Mutating an antibody Fv against a DJ-1/PfpI family protein

Target, from Thermomonosporaceae: MRVAFVIYDGFQILDLTGPHEVFEATGRYECLVVGRRAGPVTASGGLRVHAPSGPDLAPESIDTLVVAGGAGVDEARGDAALVGWVARTARTARRVASVCSGALLLAEAGVLEGRRVTTHWGREEQLQV

Starting Fv: VH: EVQLVESGAEVKKPGSSVKVSCMASGGTSGVNFISWVRQAPGQGLEWMGGINVFYGIANYAQKFQGRVTITADASTSTVYMELSSLRSEDTAVYYCARVSKEDLPSRISYYMDVWGQGTTVTVSS VL: QSALTQPASLSGSPGQSITISCSGSSSNIGKNGSISWYQQHPGKAPKLIIYDASKRPSGVSDRLSGSKSGTTASLTISGLQAEDEADYYCSSNENASNLVFGGGTKLTVL

Predicted complex (target, then binder):
Amino acid sequence: MRVAFVIYDGFQILDLTGPHEVFEATGRYECLVVGRRAGPVTASGGLRVHAPSGPDLAPESIDTLVVAGGAGVDEARGDAALVGWVARTARTARRVASVCSGALLLAEAGVLEGRRVTTHWGREEQLQV
Amino acid sequence: EVQLVESGAEVKKPGSSVKVSCMASGGTSGVNFISWVRQAPGQGLEWMGGINVFYGIANYAQKFQGRVTITADASTSTVYMELSSLRSEDTAVYYCARVSKEDLPSRISYYMDVWGQGTTVTVSS
Amino acid sequence: QSALTQPASLSGSPGQSITISCSGSSSNIGKNGSISWYQQHPGKAPKLIIYDASKRPSGVSDRLSGSKSGTTASLTISGLQAEDEADYYCSSNENASNLVFGGGTKLTVL
């Protein structure tokens, strides 16, 4: 099964690395990292992560979509290509999740309406999308 | 150079169990996943299961679910495969192999680049 | 019962080229193209010869090449030699733990 992790400049490094390690440890998931474009993405703490692809993966091939949070989310919400891809992917994904403020990117994509979504690792709310 | 060395040949009776070992040596960084693949006489390769050697999380092919147990001992760089309730059709060569990966723009490429020499298990009455 | 279909046997003469097919579906070969090929001589362990459909590991002859089109992967061996006589397996690998092998092809040289 394919898991796509959405990151952008100013994302929180643990919002990627935590869930990525959990999925990778099982050996049952193909874990893909998606930025605004292929190339380096700088986390809020200054660490750089290479995103192998931009938002051009086949949306219907994604089982689980995970959106990182971070201070950069306000700029990322303004990226129509990224938001559009998130919206298309969320329509067919079995699971959609966000960490912290990553829910704001999902909201901009119109994803939260009528869909089950988890919005935070430590939060106890779950949203039906 | 990573090498995988398996335990010696085994002769077993029906209904018993066999435990095959696979020891990694020669610079074991990059050994994260080990698969077990068997080959009955004159037959093809059949995946049995695999393990994340760091976390000890194992996955099994549906056919072997309930009869196979794969474990890892990180302190000795050794993985074990135990097959229970042996039958004559379990007579095969049992290979361990390292699963490696390459991150690519739209996919992950998985492949088995290092193989053990194989362990012959014979089940006869 | 394998999701990957290979011819059971093929033969060729020394110096010829031969192509071994591996037919799958849109859900494996057609989906991601992550195909590997293994060569196995009698009494020996399998050896990786092609990964990611077309890449060769270090030490593998450039006479061996791989390709993929649609739902079929192909292994081509040019300039056949006696040492190419072996069994060949394709594998579709969707993650670290879900590995599928083709049924294998016995290649005979002359």
């Amino acid at each position: 099964m394919r898991v796509a992790f959405v990151i952008y400049d100013g994302f929180q490094i643990l919002d990627l690395t935590g869930p990525h390690e959990v999925f990778e440890a099982t050996g049952r998931y193909e874990c893909l990292v998606v930025g605004r474009r292929a190339g380096p993405v700088t986390a809020s703490g200054g660490l750089r992560v290479h995103a192998p692809s931009g938002p051009d993966l086949a949306p219907e091939s994604i089982d689980t979509l995970v959106v990182a949070g971070g201070a950069g989310v306000d700029e990322a919400r303004g990226d129509a290509a990224l938001v559009g891809w998130v919206a298309r992917t969320a329509r067919t994904a079995r699971r959609v999740a966000s960490v912290c403020s990553g829910a704001l990117l999902l909201a901009e994509a119109g994803v939260l309406e009528g869909r089950r979504v988890t919005t935070h690792w430590g939060r106890e709310e779950q949203l039906q999308v | 150079e990573v090498q995988l060395v398996e335990s010696g040949a085994e002769v077993k009776k029906p209904g018993s169990s066999v435990k095959v070992s696979c020891m990694a040596s020669g610079g074991t960084s990059g050994v994260n996943f080990i698969s077990w693949v068997r080959q009955a006489p004159g037959q093809g390769l059949e995946w049995m299961g695999g393990i994340n050697v760091f976390y000890g999380i194992a996955n099994y092919a549906q056919k072997f679910q309930g009869r196979v147990t794969i474990t890892a001992d990180a302190s000795t760089s050794t993985v074990y495969m135990e097959l229970s309730s042996l039958r004559s059709e379990d007579t095969a060569v049992y290979y361990c192999a390292r699963v490696s990966k390459e991150d690519l723009p739209s996919r992950i490429s998985y492949y088995m680049d290092v193989w053990g020499q194989g362990t012959t298990v014979t089940v006869s009455s | 019962q394998s999701a990957l279909t290979q011819p059971a046997s093929l033969s060729g003469s020394p110096g010829q080229s031969i192509t071994i097919s591996c037919s799958g579906s849109s859900s494996n070969i057609g989906k991601n193209g992550s195909i590997s090929w293994y060569q196995q001589h009698p009494g020996k362990a399998p050896k990786l010869i092609i990964y990611d459909a077309s890449k060769r590991p270090s030490g593998v002859s450039d006479r061996l090449s791989g390709s993929k089109s649609g739902t079929t992967a192909s292994l081509t061996i040019s300039g056949l030699q006696a040492e190419d006589e072996a069994d060949y397996y394709c594998s579709s690998n969707e993650n670290a733990s879900n590995l599928v092998f083709g049924g294998g092809t016995k290649l005979t040289v002359l």

Antibody residues carry VH or VL and are numbered sequentially along each chain; unprefixed residues belong to the target. The site centres on helical E21, E24, A25 and T26, the G27–R28 loop, and the following strand. CDR-H2 meets the helix, CDR-L3 the loop, and CDR-H3 the strand and E24. All structures and binding outcomes here are computational estimates, and none has been measured.

The starting Fv is the first working design.

1. Statement: VH N52S + R107Q + I108Y would impair target recognition. True? Prediction: True, severely. VH N52 hydrogen-bonds to the A25 backbone, VH I108 packs against E30 and L32, and VH R107 only grazes the strand. The mutant cannot be placed reliably, leaving the cause unresolved.

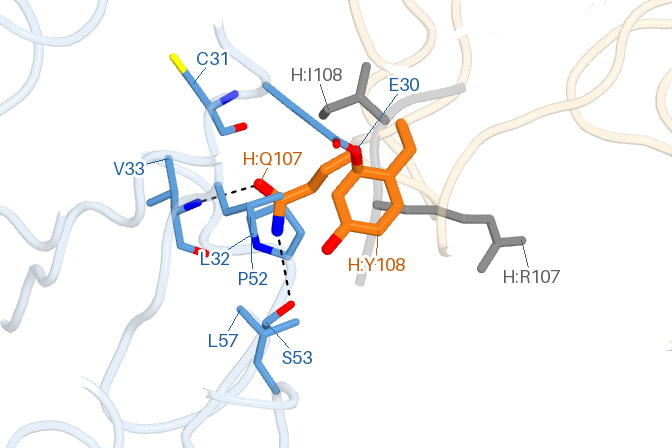
VH I108Y + R107Q near E30 and L32, with old side chains gray, new ones orange and target residues blue. Each close-up shows one of several predicted models, with close polar atoms joined by dashes; the text counts only contacts that most of the models share.

2. Claim: the VL S97P mutant and the working design bind about equally. True or false? Prediction: False; the mutant binds worse. VL S97 hydrogen-bonds to the G27 backbone through both main chain and side chain. No dependable pose emerges, but proline's lack of an amide hydrogen and a hydroxyl plausibly explains the loss.

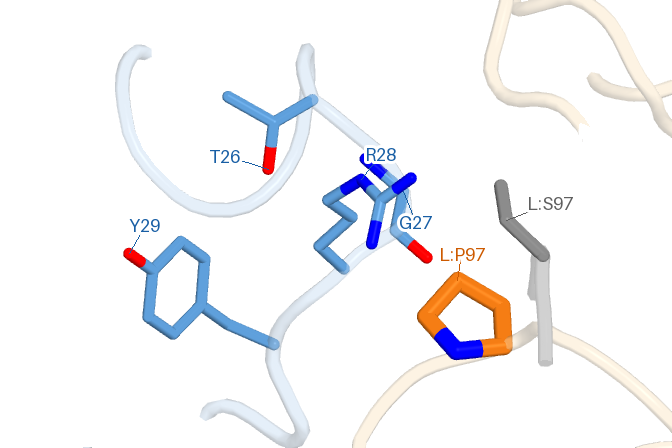
VL S97P near G27, overlaid on the earlier pose.

3. Is VH N52F + L104R + P105N with VL N95S predicted to bind more strongly? Prediction: No, far more weakly. The mutations replace the asparagines bonding to the A25 and R28 backbones, plus CDR-H3 residues that skim P52. With the pose uncertain, none can be singled out.

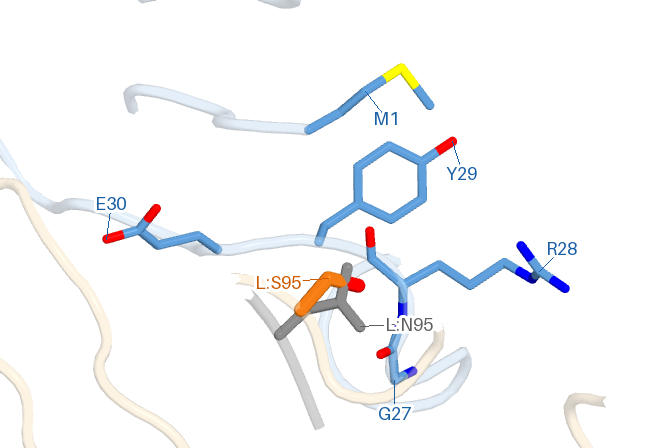
VL N95S near G27, R28 and Y29, overlaid on the earlier pose.

4. Statement: VL N98D would impair recognition. True? Prediction: Not true; recognition would improve. The asparagine has no steady contact, whereas aspartate forms a salt bridge with R28. That charge pairing probably outweighs VL A96's lost packing on G27. VL N98D joins the working design.

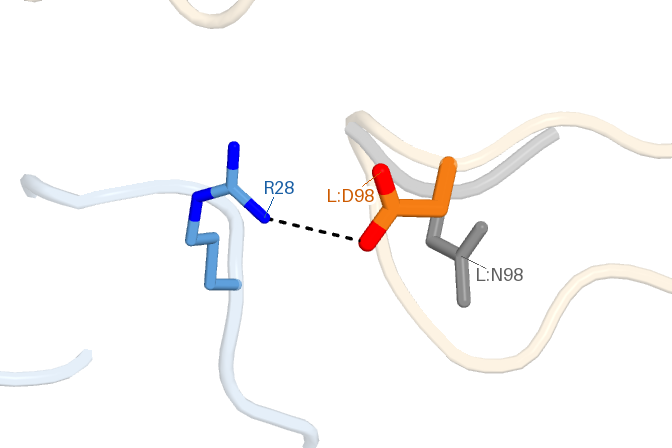
VL N98D beside R28.

5. Claim: VH K101P + Y110E with VL E94D + S97G binds about as well as the working design. True or false? Prediction: False; it binds much worse. The side chains removed include those pairing with E24 (VH K101) and bonding to the Y29 and G27 backbones (VH Y110, VL S97). Any could matter, and no trustworthy pose distinguishes them.

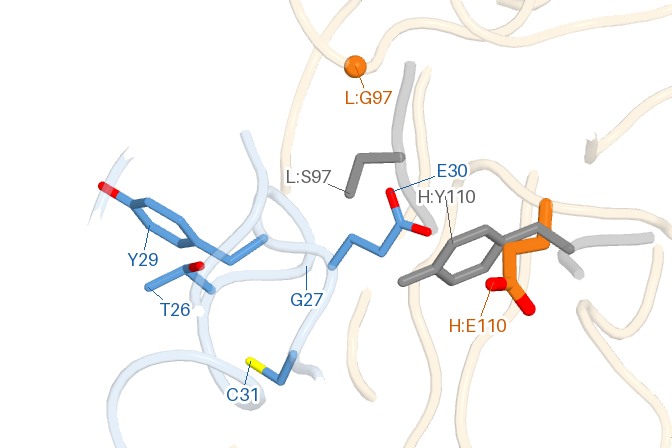
VL S97G and VH Y110E near G27 and Y29, overlaid on the earlier pose.

6. Is the VH I108T mutant predicted to bind more strongly? Prediction: No, more weakly. Threonine keeps the backbone hydrogen bond and packing with E30 but loses L32. Isoleucine's longer, nonpolar branch apparently suits that leucine better.

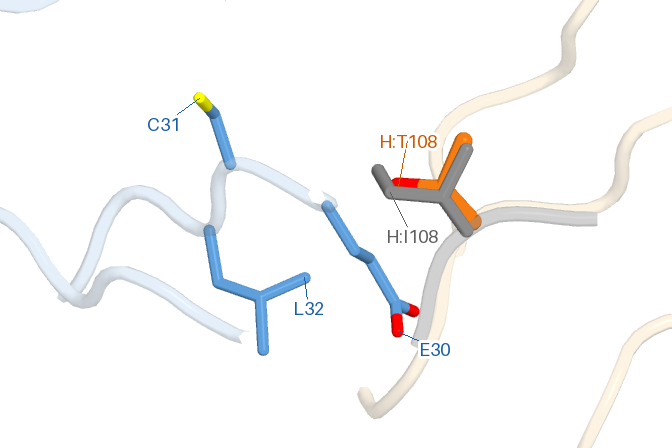
VH I108T beside E30 and L32.

7. Statement: VH F33H + S106A + I108T with VL N95Q would impair recognition. True? Prediction: True, greatly. Beforehand, VH F33 rests on G27, VH S106 on P59, and VL N95 bonds to the R28 backbone. VH I108T is already unfavorable alone; the others may compound it, though the mutant's placement is unclear.

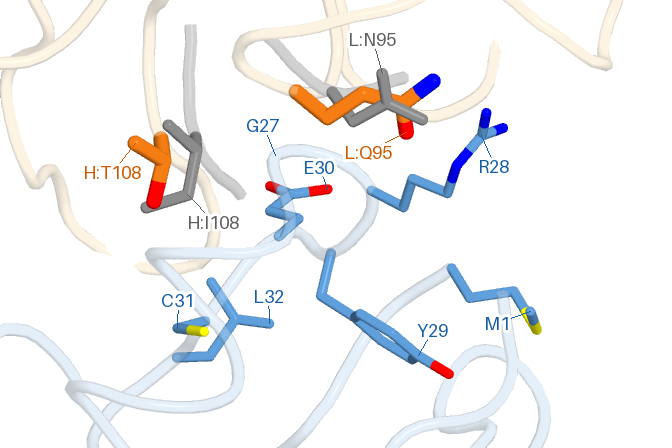
VL N95Q and VH I108T along G27 to L32.

8. Claim: VH L104F + Y110F with VL E94N binds about as well as the working design. True or false? Prediction: False; it binds worse. VH F110 packs on E30 but lacks tyrosine's hydroxyl, and the Y29 backbone bond disappears. This is the likeliest cause, since the other mutated positions stay marginal. A new VH S106 bond to S53 and restored VL A96 packing evidently fail to compensate.

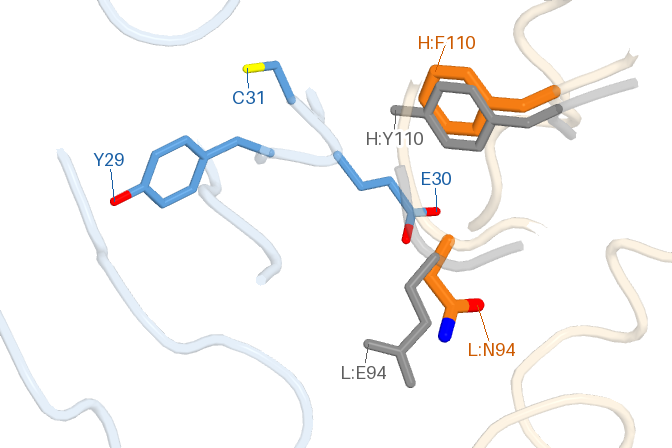
VH Y110F and VL E94N near Y29 and E30.

9. Is VH R107H with VL N32Y + E94K predicted to bind more strongly? Prediction: Yes, it appears to. In CDR-L1, VL Y32 packs against R2 and P59, where asparagine only brushed R2 and E30. The VH P105 backbone also gains a bond to S53. The aromatic ring may drive the gain, as the other mutated positions remain peripheral, but it is not tested alone. All three mutations are kept.

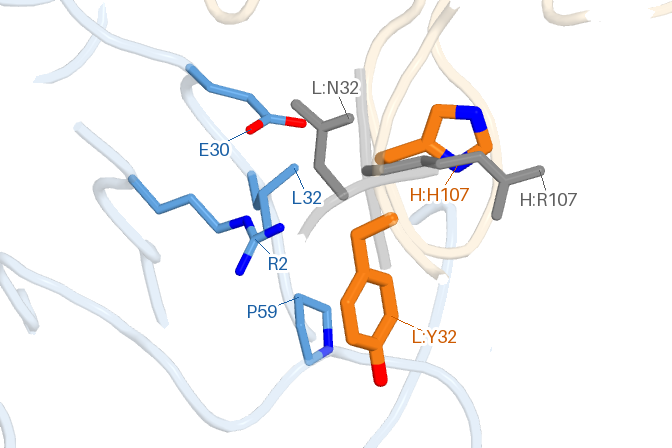
VL N32Y and VH R107H near R2, E30, L32 and P59.

10. Statement: VH F33W + L104T + S109A would impair recognition. True? Prediction: Not true; recognition stays steady. Tryptophan extends the G27 packing to T26, and VH D103 meets P52, while the other mutated positions contribute little contact. The extra packing brings no evident benefit, so the working design stands.

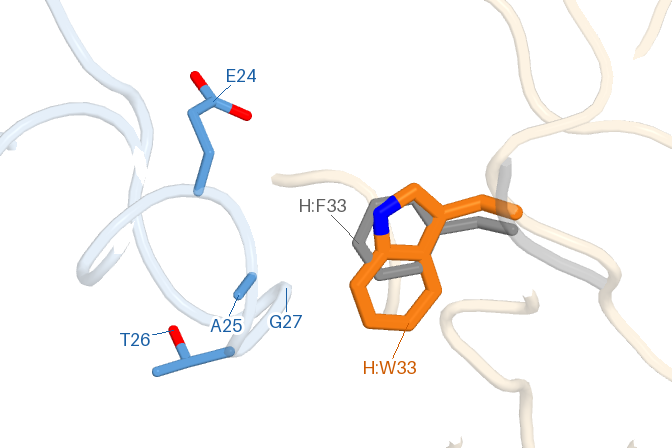
VH F33W beside T26 and G27.

11. Claim: VH I57T + N59S with VL K94R binds about as well as the working design. True or false? Prediction: False; it binds far worse. VH I57 covers A25, and VH N59 bonds to R28 and the T26 backbone. Smaller replacements may fall short of these partners, although no reliable pose confirms it.

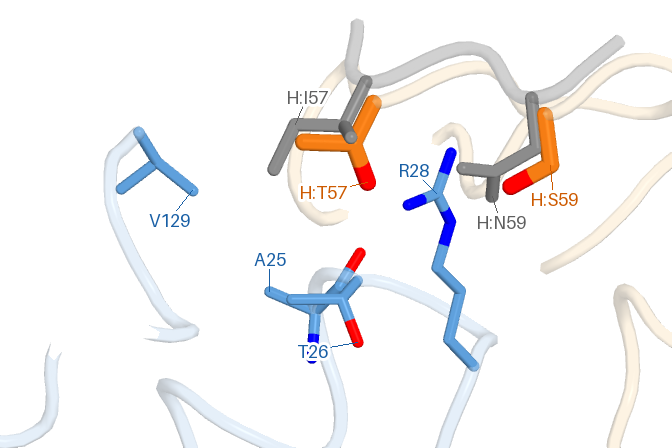
VH N59S + I57T near A25, T26 and R28, overlaid on the earlier pose.

12. Is VH Y55F + Y110M with VL Y32E + K94N predicted to bind more strongly? Prediction: No, much more weakly. The replaced tyrosines bond to E21 (VH Y55), bond to the Y29 backbone (VH Y110), and pack on R2 and P59 (VL Y32). The mutant's pose is doubtful, so their shares cannot be separated.

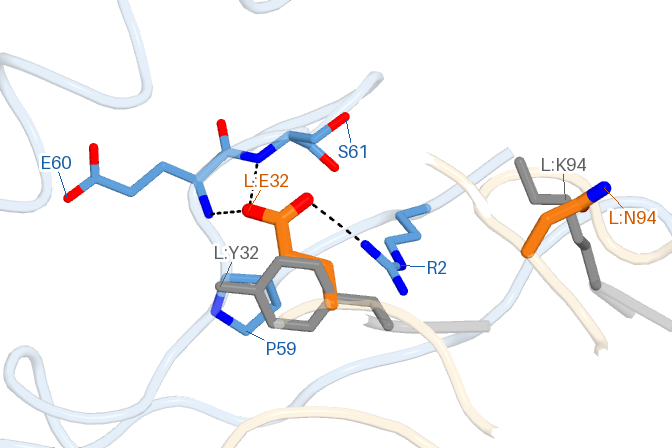
VL Y32E + K94N near R2 and P59.

13. Statement: VH N32R + D103T + L104T with VL N93Q would impair recognition. True? Prediction: Not true; recognition would improve. VH T103 packs on P52, where aspartate had no steady contact, and VH Y110 adds packing on E30, while VL N95 loses its packing on G27. Threonine's methyl group may suit the proline ring, but no mutation is isolated, and the others make little or no contact. All four are carried forward.

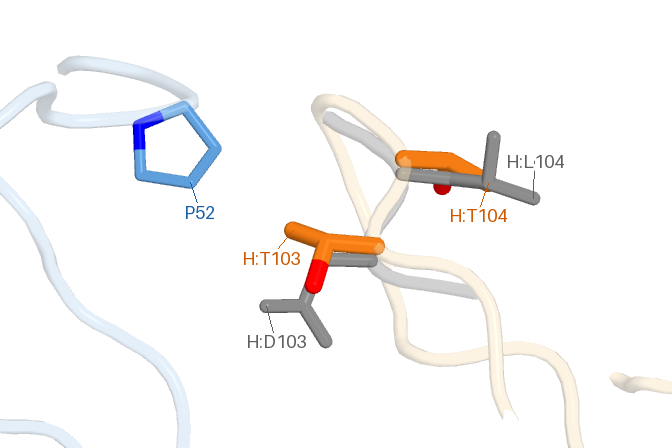
VH D103T + L104T near P52.

14. Claim: the VL A96K mutant and the working design bind about equally. True or false? Prediction: False; the mutant binds far worse. Lysine keeps alanine's G27 packing and adds an E24 salt bridge and a G27 backbone bond. Other contacts appear too, but VH F33 leaves G27 and VL Y32 shifts from P59 to A58. Crowding is possible, though the contacts do not explain so large a drop.

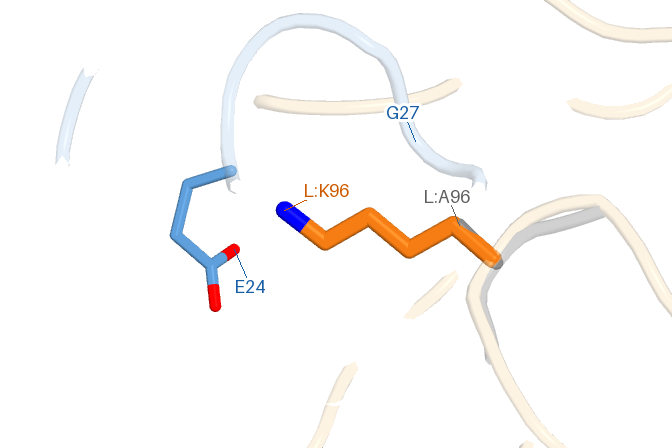
VL A96K beside E24 and G27.

15. Is VH P105G + S106R with VL Y32K + N95T predicted to bind more strongly? Prediction: No, far more weakly. VH R106 gains a D56 salt bridge, but VH G105 loses S53 and L57, and VL K32 loses R2 and P59. VL T95 bonds to the G27 backbone instead of R28's, and VH F33 leaves G27. Together, these losses probably outweigh the new charge pair.

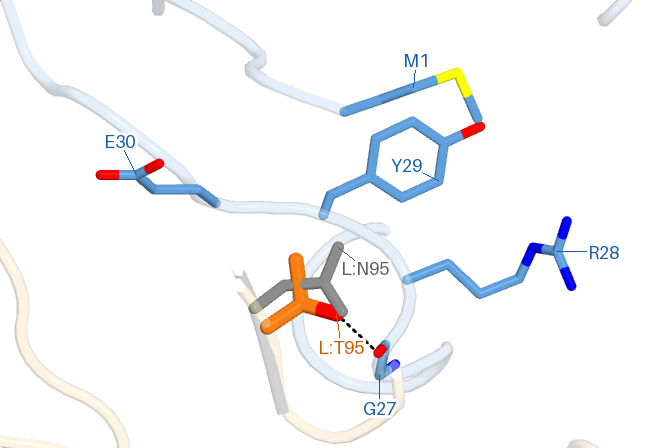
VL N95T near G27, R28 and Y29.

The best design is mutant 13, predicted to bind far better than the start. It carries VH N32R + D103T + L104T + R107H and VL N32Y + N93Q + E94K + N98D.

Final Fv: VH: EVQLVESGAEVKKPGSSVKVSCMASGGTSGVRFISWVRQAPGQGLEWMGGINVFYGIANYAQKFQGRVTITADASTSTVYMELSSLRSEDTAVYYCARVSKETTPSHISYYMDVWGQGTTVTVSS VL: QSALTQPASLSGSPGQSITISCSGSSSNIGKYGSISWYQQHPGKAPKLIIYDASKRPSGVSDRLSGSKSGTTASLTISGLQAEDEADYYCSSQKNASDLVFGGGTKLTVL

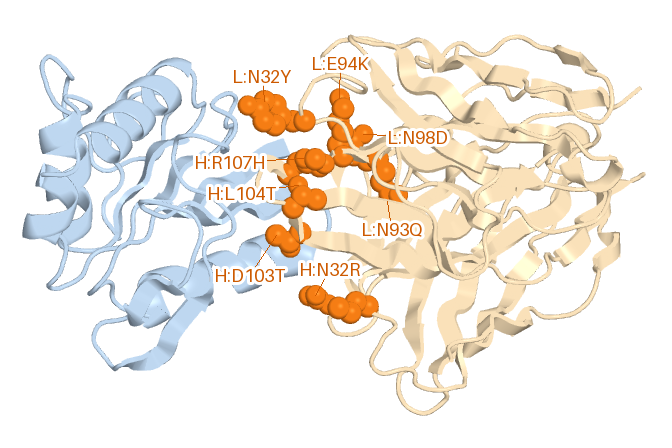
The final complex, target pale blue and binder pale orange, with side chains that differ from the start as orange spheres.

The predictions favor keeping the hydrogen bonds to the target's exposed backbone from A25 to Y29, made by VH N52, N59 and Y110 and VL N95 and S97. VH Y55 and K101 supply partners for acidic E21 and E24, while VH F33 and I57 cover G27 and A25.

Single mutations give the clearest predictions: isoleucine over threonine at VH 108, serine over proline at VL 97, and alanine over lysine at VL 96. Aspartate is favored at VL 98, although its R28 salt bridge is not among the final design's contacts. Combined mutants suggest tyrosine at VL 32 and threonine at VH 103, against P59 and P52. The predictions argue against removing established backbone bonds or trading packing for a new salt bridge.